Design review of a nanobody against a beta-hydroxyacyl-ACP dehydratase

The target was a beta-hydroxyacyl-ACP dehydratase from unclassified Spirochaetota.

Target sequence: MREINIDIENLIPHRNSMKLLDEIVEIDDNHCITSATVSPDWPLVEDGYASPIILIELAAQTAGVSFGWHEQRKGKKAKAGRGWLVGIKSAEFLKDKIPLQARIVTMVEERRSDEVYAEIAGTAKLGNETIAEMVLQVFRPENE

Starting nanobody, numbered sequentially along the chain: EVQLVESGGGLVQAGGSLRLSCVASGIDLDNDPLAWYRQPPGNERDWVATIFDERTFYADSVKGRFTVSRDNAKNTLYLQMNSLEPEDTATYYCWDLDELIWGQGTLVTVSS

Predicted starting complex, target first:
Amino acid sequence: MREINIDIENLIPHRNSMKLLDEIVEIDDNHCITSATVSPDWPLVEDGYASPIILIELAAQTAGVSFGWHEQRKGKKAKAGRGWLVGIKSAEFLKDKIPLQARIVTMVEERRSDEVYAEIAGTAKLGNETIAEMVLQVFRPENE
Amino acid sequence: EVQLVESGGGLVQAGGSLRLSCVASGIDLDNDPLAWYRQPPGNERDWVATIFDERTFYADSVKGRFTVSRDNAKNTLYLQMNSLEPEDTATYYCWDLDELIWGQGTLVTVSS
């Protein structure tokens, strides 16, 4: 939902300069889209540019939002440490540097999962240009 | 100048169909993430559908009844709406998620 009234901090543990996401643009059971504007306060920013490696963190935080939202719909409150990035199956960066004030739209979609493991496909765009595509591997601990 | 113009709205009886169009000028919609939103009278805008590359996503309330598509040659986003219900009554807007621009909206009224 474009005008989603969901506090990102209720869904993921990231705070302050480590919370990179500005807005949840859309979310449902199968996908999540967020936006984030590159800030000088971000990690991996130097000389007016962010390293494209930050796009992995954007996708990871977007996946975290998706997991937290899904858990809340099951009647559970999201708590810190509900999912762990355990690997990067693939990552392709199509842009070498990301300028300050660039607005990055990140989409994640769950491709395969079981009770404790998921593969998350991530795509980042700057304008109509895809600047990264990735597949992240996430471990989701069971209730017990 | 960049503009999005919606059309195709109107009055329709429940169970009917409409096709909405959103035509862009001043920008190329090719590969942009695009969405449809709707605003029921007196309410906030609600997400309806999104097209992201070749992937499409829908709000639960419209799944199976609405189809979003685009025609890059015509610089146009479409929303095919079937099995319309009175709850679908709203002003429908197209939204370019990258350019952060809205159209002016097209009113859809679904009567009993």

Every structure and binding outcome described here was computed, and none was measured in an experiment.

The first mutation, N31→S in the binder's CDR1, was predicted to reduce affinity compared with the starting design. Serine offered a shorter polar side chain, but neither design could be placed reliably on the target, so no contact explained the loss. The starting design remained the running best.

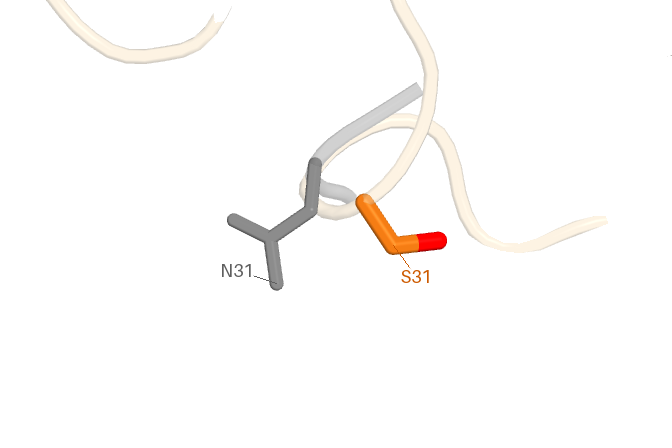
N31→S, with the earlier binder laid onto the new pose, the old side chain gray and the new one orange; target residues, blue in close-ups, are too distant to appear here. Only one of the repeated predictions is pictured each time, with dashes for its possible hydrogen bonds; the description keeps to bonds found in a majority of the models.

The predicted effect of F52→I in CDR2 was to weaken binding. The mutation traded a flat aromatic ring for a smaller, branched side chain. With the binding mode uncertain both before and after, the role of the ring could not be read from this trial, and F52 stayed.

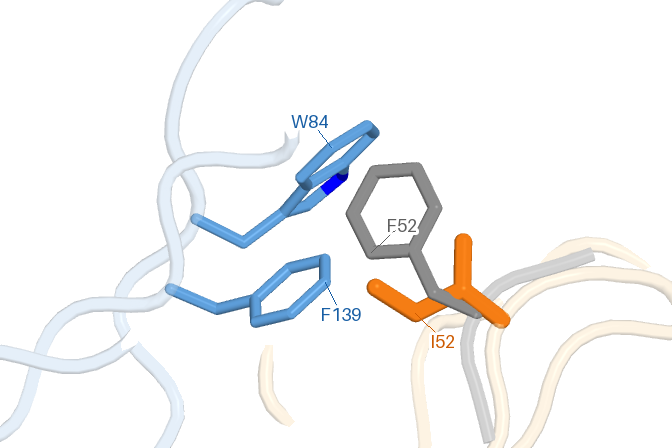
F52→I with target W84 and F139, the earlier binder laid onto the new pose.

With L97→Y introduced into CDR3, binding was expected to weaken. Tyrosine added bulk and a hydroxyl, but the nanobody still had no dependable position on the target from which to infer a cause. The mutation was dropped.

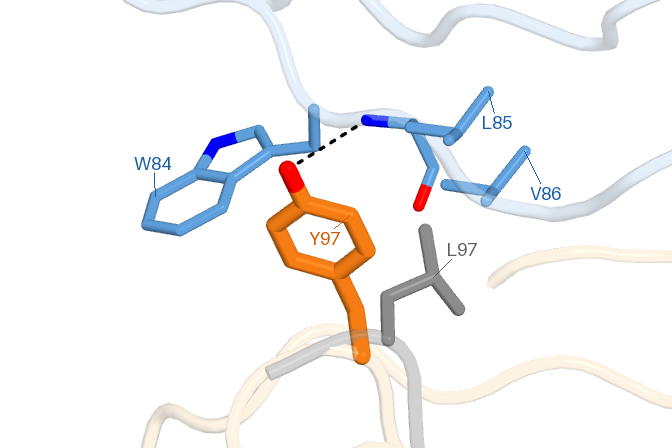
L97→Y with target W84, L85 and V86, the earlier binder laid onto the new pose.

As for L100→F, also in CDR3, the variant was predicted to bind more loosely. The larger hydrophobic side chain left the pose unresolved, again giving no contacts to interpret, and the running best was unchanged.

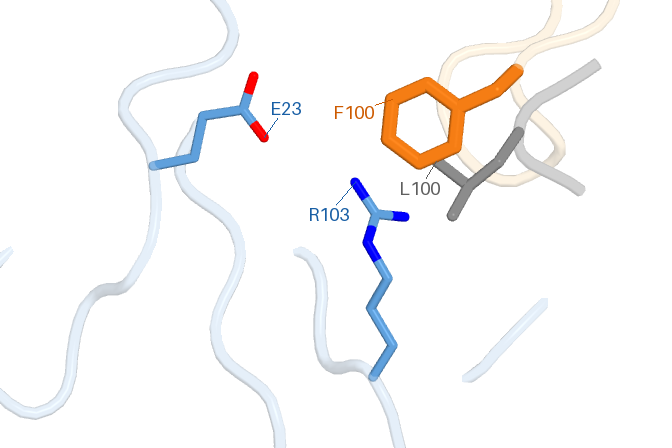
L100→F with target E23 and R103.

Swapping in D98→L in CDR3 made the nanobody a stronger predicted binder. A well-defined complex now appeared, in which L98 lay against target V105 on a strand and G127 and N128 in a loop. Burying an aspartate costs favorable interactions with water, so leucine probably suited this uncharged patch better. The variant became the running best.

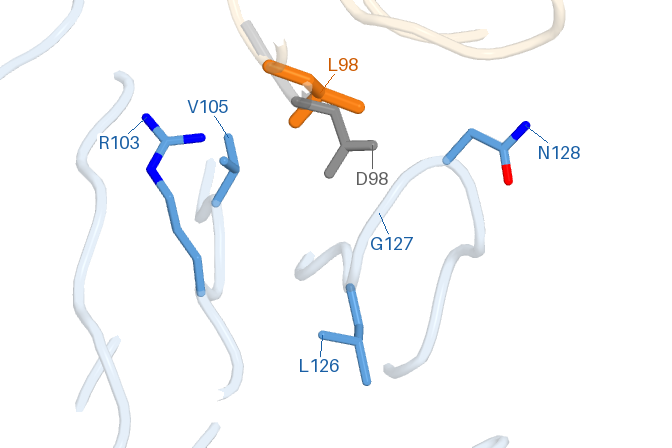
D98→L with target R103, V105, L126, G127 and N128.

Next to the running best, the variant carrying both T50→Y and R55→Y in CDR2 was predicted to bind far worse. Binder T50 had rested against target E26 and hydrogen-bonded to it. Binder R55 had formed a salt bridge with target E109, hydrogen-bonded to T123 and leaned on M107, despite the nearby positive charge of target R111. With the two tyrosines, the defined pose was lost. Crowding at position 50 and removal of the charge pair at 55 were both plausible causes, but the trial could not separate them. Neither mutation was kept.

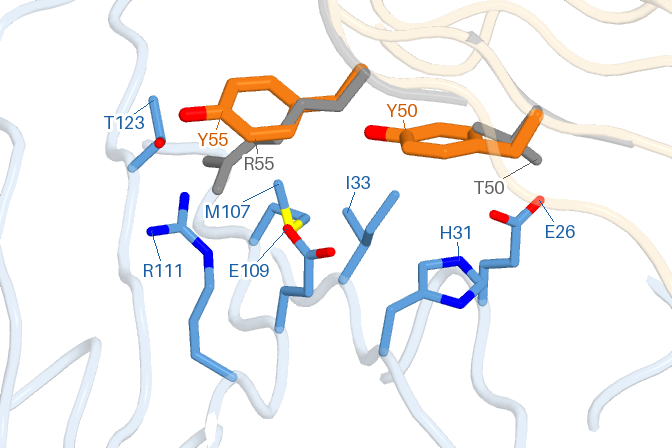
T50→Y and R55→Y, laid onto the earlier design's pose, with target residues including E26, M107, E109 and T123.

F52→Y, compared with the running best, was predicted to reduce affinity sharply. The phenylalanine had sat among target I33, M107, T123 and K125, whereas the tyrosine variant could not be placed with confidence. The only addition was a hydroxyl, which suggested that this largely nonpolar surface tolerated a polar ring tip poorly. F52 was retained.

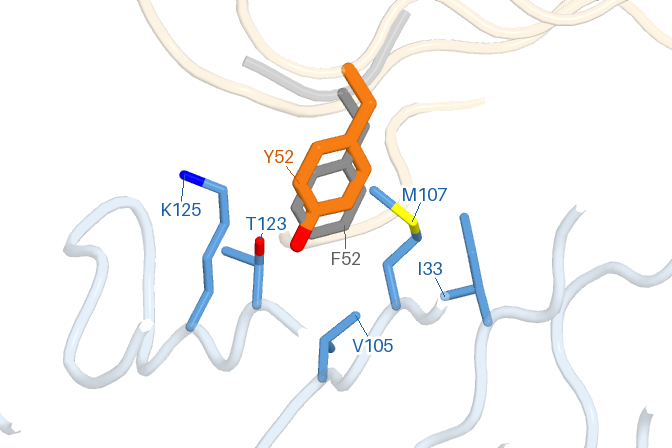
F52→Y with target I33, V105, M107, T123 and K125.

What D30→N in CDR1 did to predicted binding was leave it about as it was. The backbone of D30 had hydrogen-bonded to target N128, which N30 only grazed, and a hydrogen bond from binder D53 to target T130 also disappeared. Those bonds apparently contributed little, or their loss was offset. The running best kept D30.

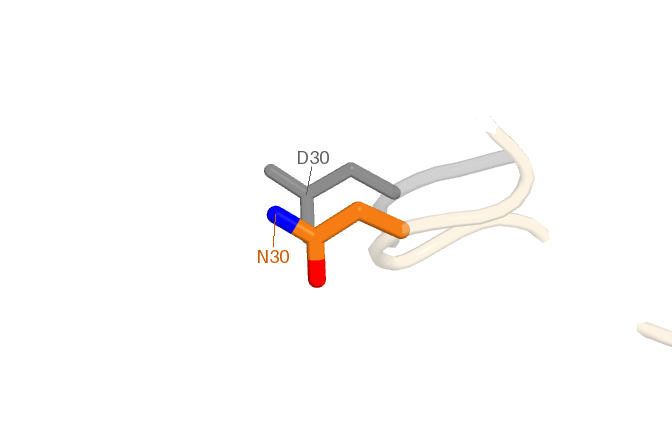
D30→N, with no target residue near enough to be drawn.

When N31→G was introduced, computed binding improved. Asparagine had rested against target N128, while glycine made a backbone hydrogen bond to target K125. Elsewhere, binder E44 gained a salt bridge with target R2. Glycine can adopt backbone angles that other residues resist, and it may have let CDR1 settle more comfortably against the target. The mutation was carried forward.

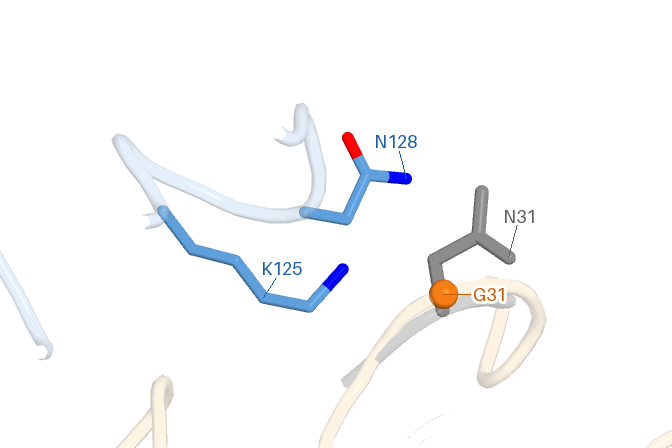
N31→G with target K125 and N128.

With L97→I and L100→S together in CDR3, the nanobody was predicted to bind more tightly. L97 had packed against target V25 and I33, whereas I97 only brushed those two, E26 and R103. At position 100, leucine's packing against target R103 gave way to a glancing contact from serine. In the binder's framework, W47 gained a hydrogen bond between its backbone and that of target M1, while W102 lost its contact with M1 and E44 lost its salt bridge. These mostly lighter contacts did not explain the gain, and neither mutation could be credited alone. Both entered the running best.

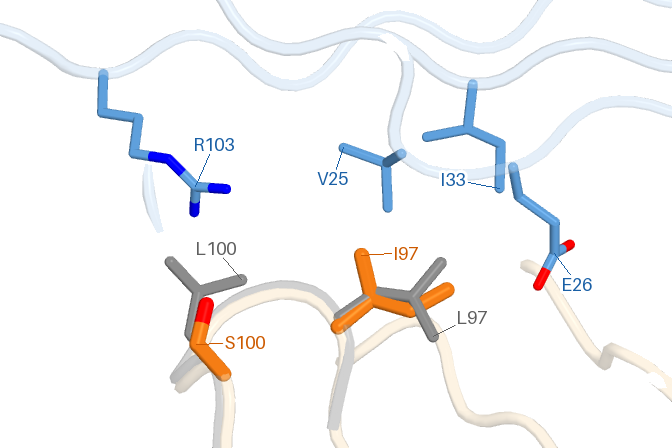
L97→I and L100→S with target V25, E26, I33 and R103.

Swapping in Y58→K in CDR2 left an about equally good predicted binder. Tyrosine and lysine each only skimmed target D28, and the new positive charge formed no salt bridge with it. The position seemed peripheral, and Y58 stayed.

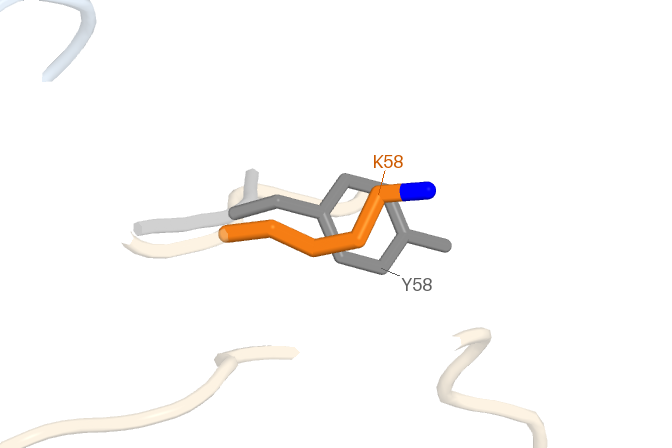
Y58→K, with no target residue close enough to be shown.

Next to the running best, the F52→W variant was predicted to bind better. Tryptophan kept the contacts with target I33, M107, T123 and K125 and also reached V105, although binder W47 lost its backbone bond to target M1. The broader ring probably covered more of the hydrophobic face of these strands. That a larger residue fitted also suggested that tyrosine had suffered from the placement of its hydroxyl more than from overall size. W52 was carried forward.

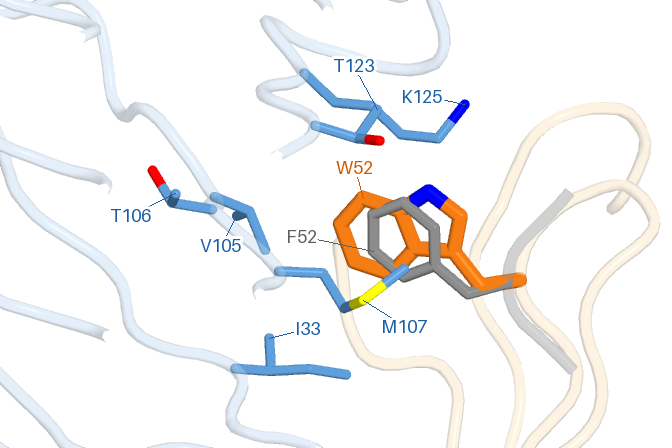
F52→W with target I33, V105, T106, M107, T123 and K125.

The reversion G31→N, compared with the running best, was predicted to lower affinity. Asparagine retained the backbone hydrogen bond to target K125 this time, so that bond alone could not account for glycine's advantage. A preference in loop conformation remained possible, though the contacts did not establish it. G31 was kept.

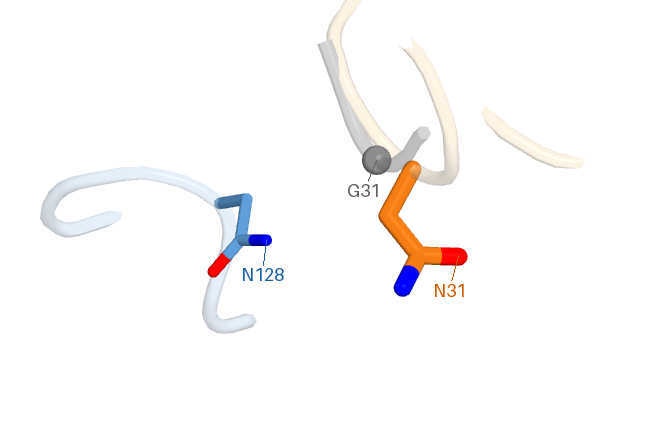
G31→N with target N128.

The effect of R55→K was to leave modelled binding roughly unchanged. Lysine preserved the salt bridge with target E109 and also packed against that residue, while remaining close to the like charge of target R111. Either positive side chain appeared to serve, and the running best retained R55.

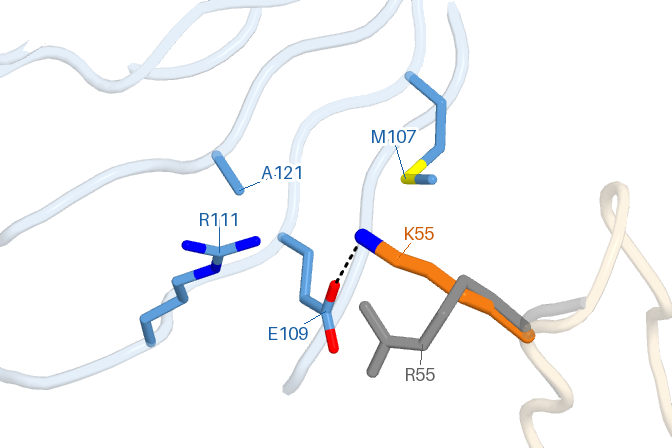
R55→K with target M107, E109, R111 and A121.

Once L98→R was introduced, binding was expected to weaken. Arginine kept the backbone hydrogen bond to target R103 and the contact with N128, but exchanged packing on V105 for packing on G127. Binder W95 gained a contact with target V25, which did not rescue the variant. As with the original aspartate, a charged side chain seemed a poor match for the patch around V105. The mutation was discarded.

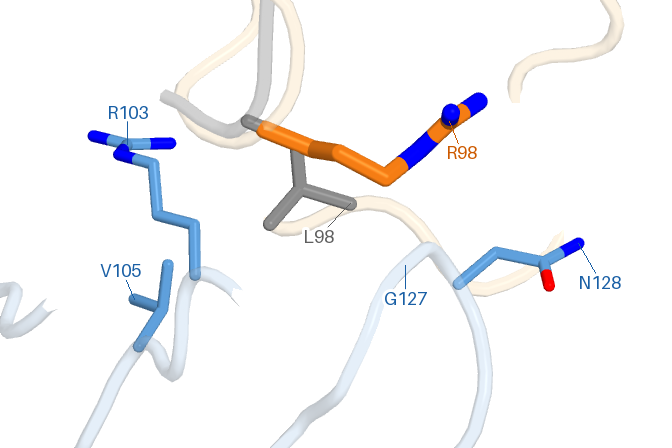
L98→R with target R103, V105, G127 and N128.

As for L98→I, this variant was predicted to bind more tightly. Isoleucine held both the backbone bond to target R103 and the packing on V105, and shifted its loop contact from N128 to G127. Binder W95 again met target V25. Since the arginine variant had also gained the G127 and V25 contacts, the likelier advantage was the fit of a compact, branched hydrophobic side chain against V105. I98 joined the running best.

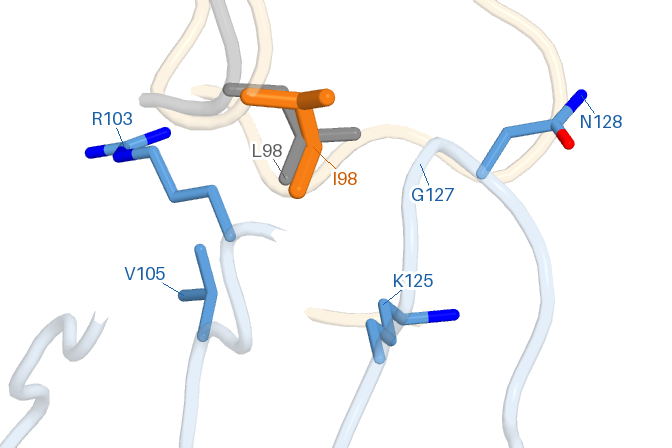
L98→I with target R103, V105, K125, G127 and N128.

Swapping in G31→I left the nanobody a weaker predicted binder. Isoleucine pressed against target N128, and two backbone hydrogen bonds disappeared, from binder position 31 to target K125 and from binder D30 to N128. Binder I98 picked up a contact with K125. The added bulk may have displaced CDR1, consistent with glycine also outperforming asparagine, and G31 stayed.

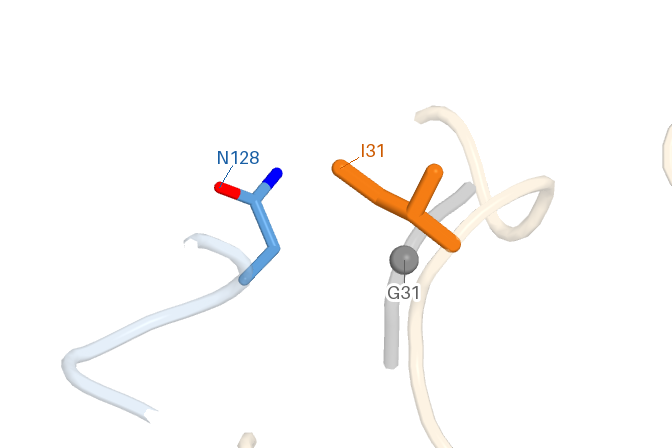
G31→I with target N128.

The best design overall was the one produced by the L98→I trial. Relative to the start it carried N31→G, F52→W, L97→I, D98→I and L100→S, and it was predicted to bind far better, with a confidently modelled interface.

Final sequence: EVQLVESGGGLVQAGGSLRLSCVASGIDLDGDPLAWYRQPPGNERDWVATIWDERTFYADSVKGRFTVSRDNAKNTLYLQMNSLEPEDTATYYCWDIIESIWGQGTLVTVSS

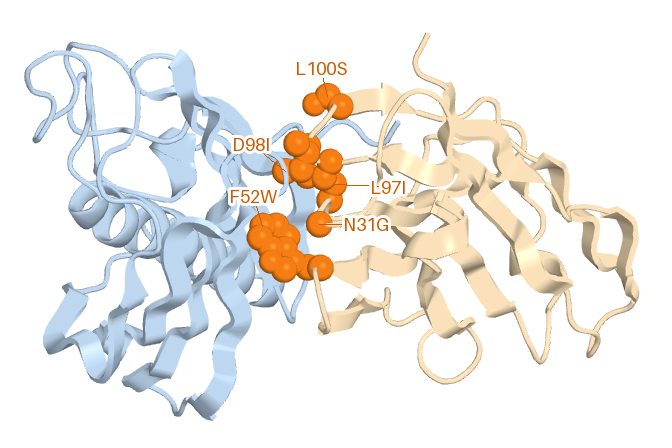
The whole final complex, with the target pale blue, the binder pale orange and the side chains that differ from the start as orange spheres.

The predictions favored a binder that covered the target's strand surface around I33, V105 and M107 with hydrophobic side chains. Tryptophan did this best of the residues tried at binder position 52, and isoleucine at 98. They also favored glycine at 31, beside target K125, and accepted arginine or lysine at 55, opposite target E109. I97 and S100 were supported only as a pair. In the final model, the backbones of binder I97 and I98 bonded to target R103, binder D53 paired with target K125, and binder Y37, W47 and T50 all hydrogen-bonded to target E26, although the worth of these bonds was not tested separately.

The predictions disfavored tyrosine at binder position 52, a charged residue at 98, asparagine or isoleucine in place of G31, and tyrosines at 50 and 55 together. S31, I52, Y97 and F100 also fared worse, but only before a reliable pose existed, so they gave less guidance about this site. The mutations tried at 30 and 58 made little predicted difference.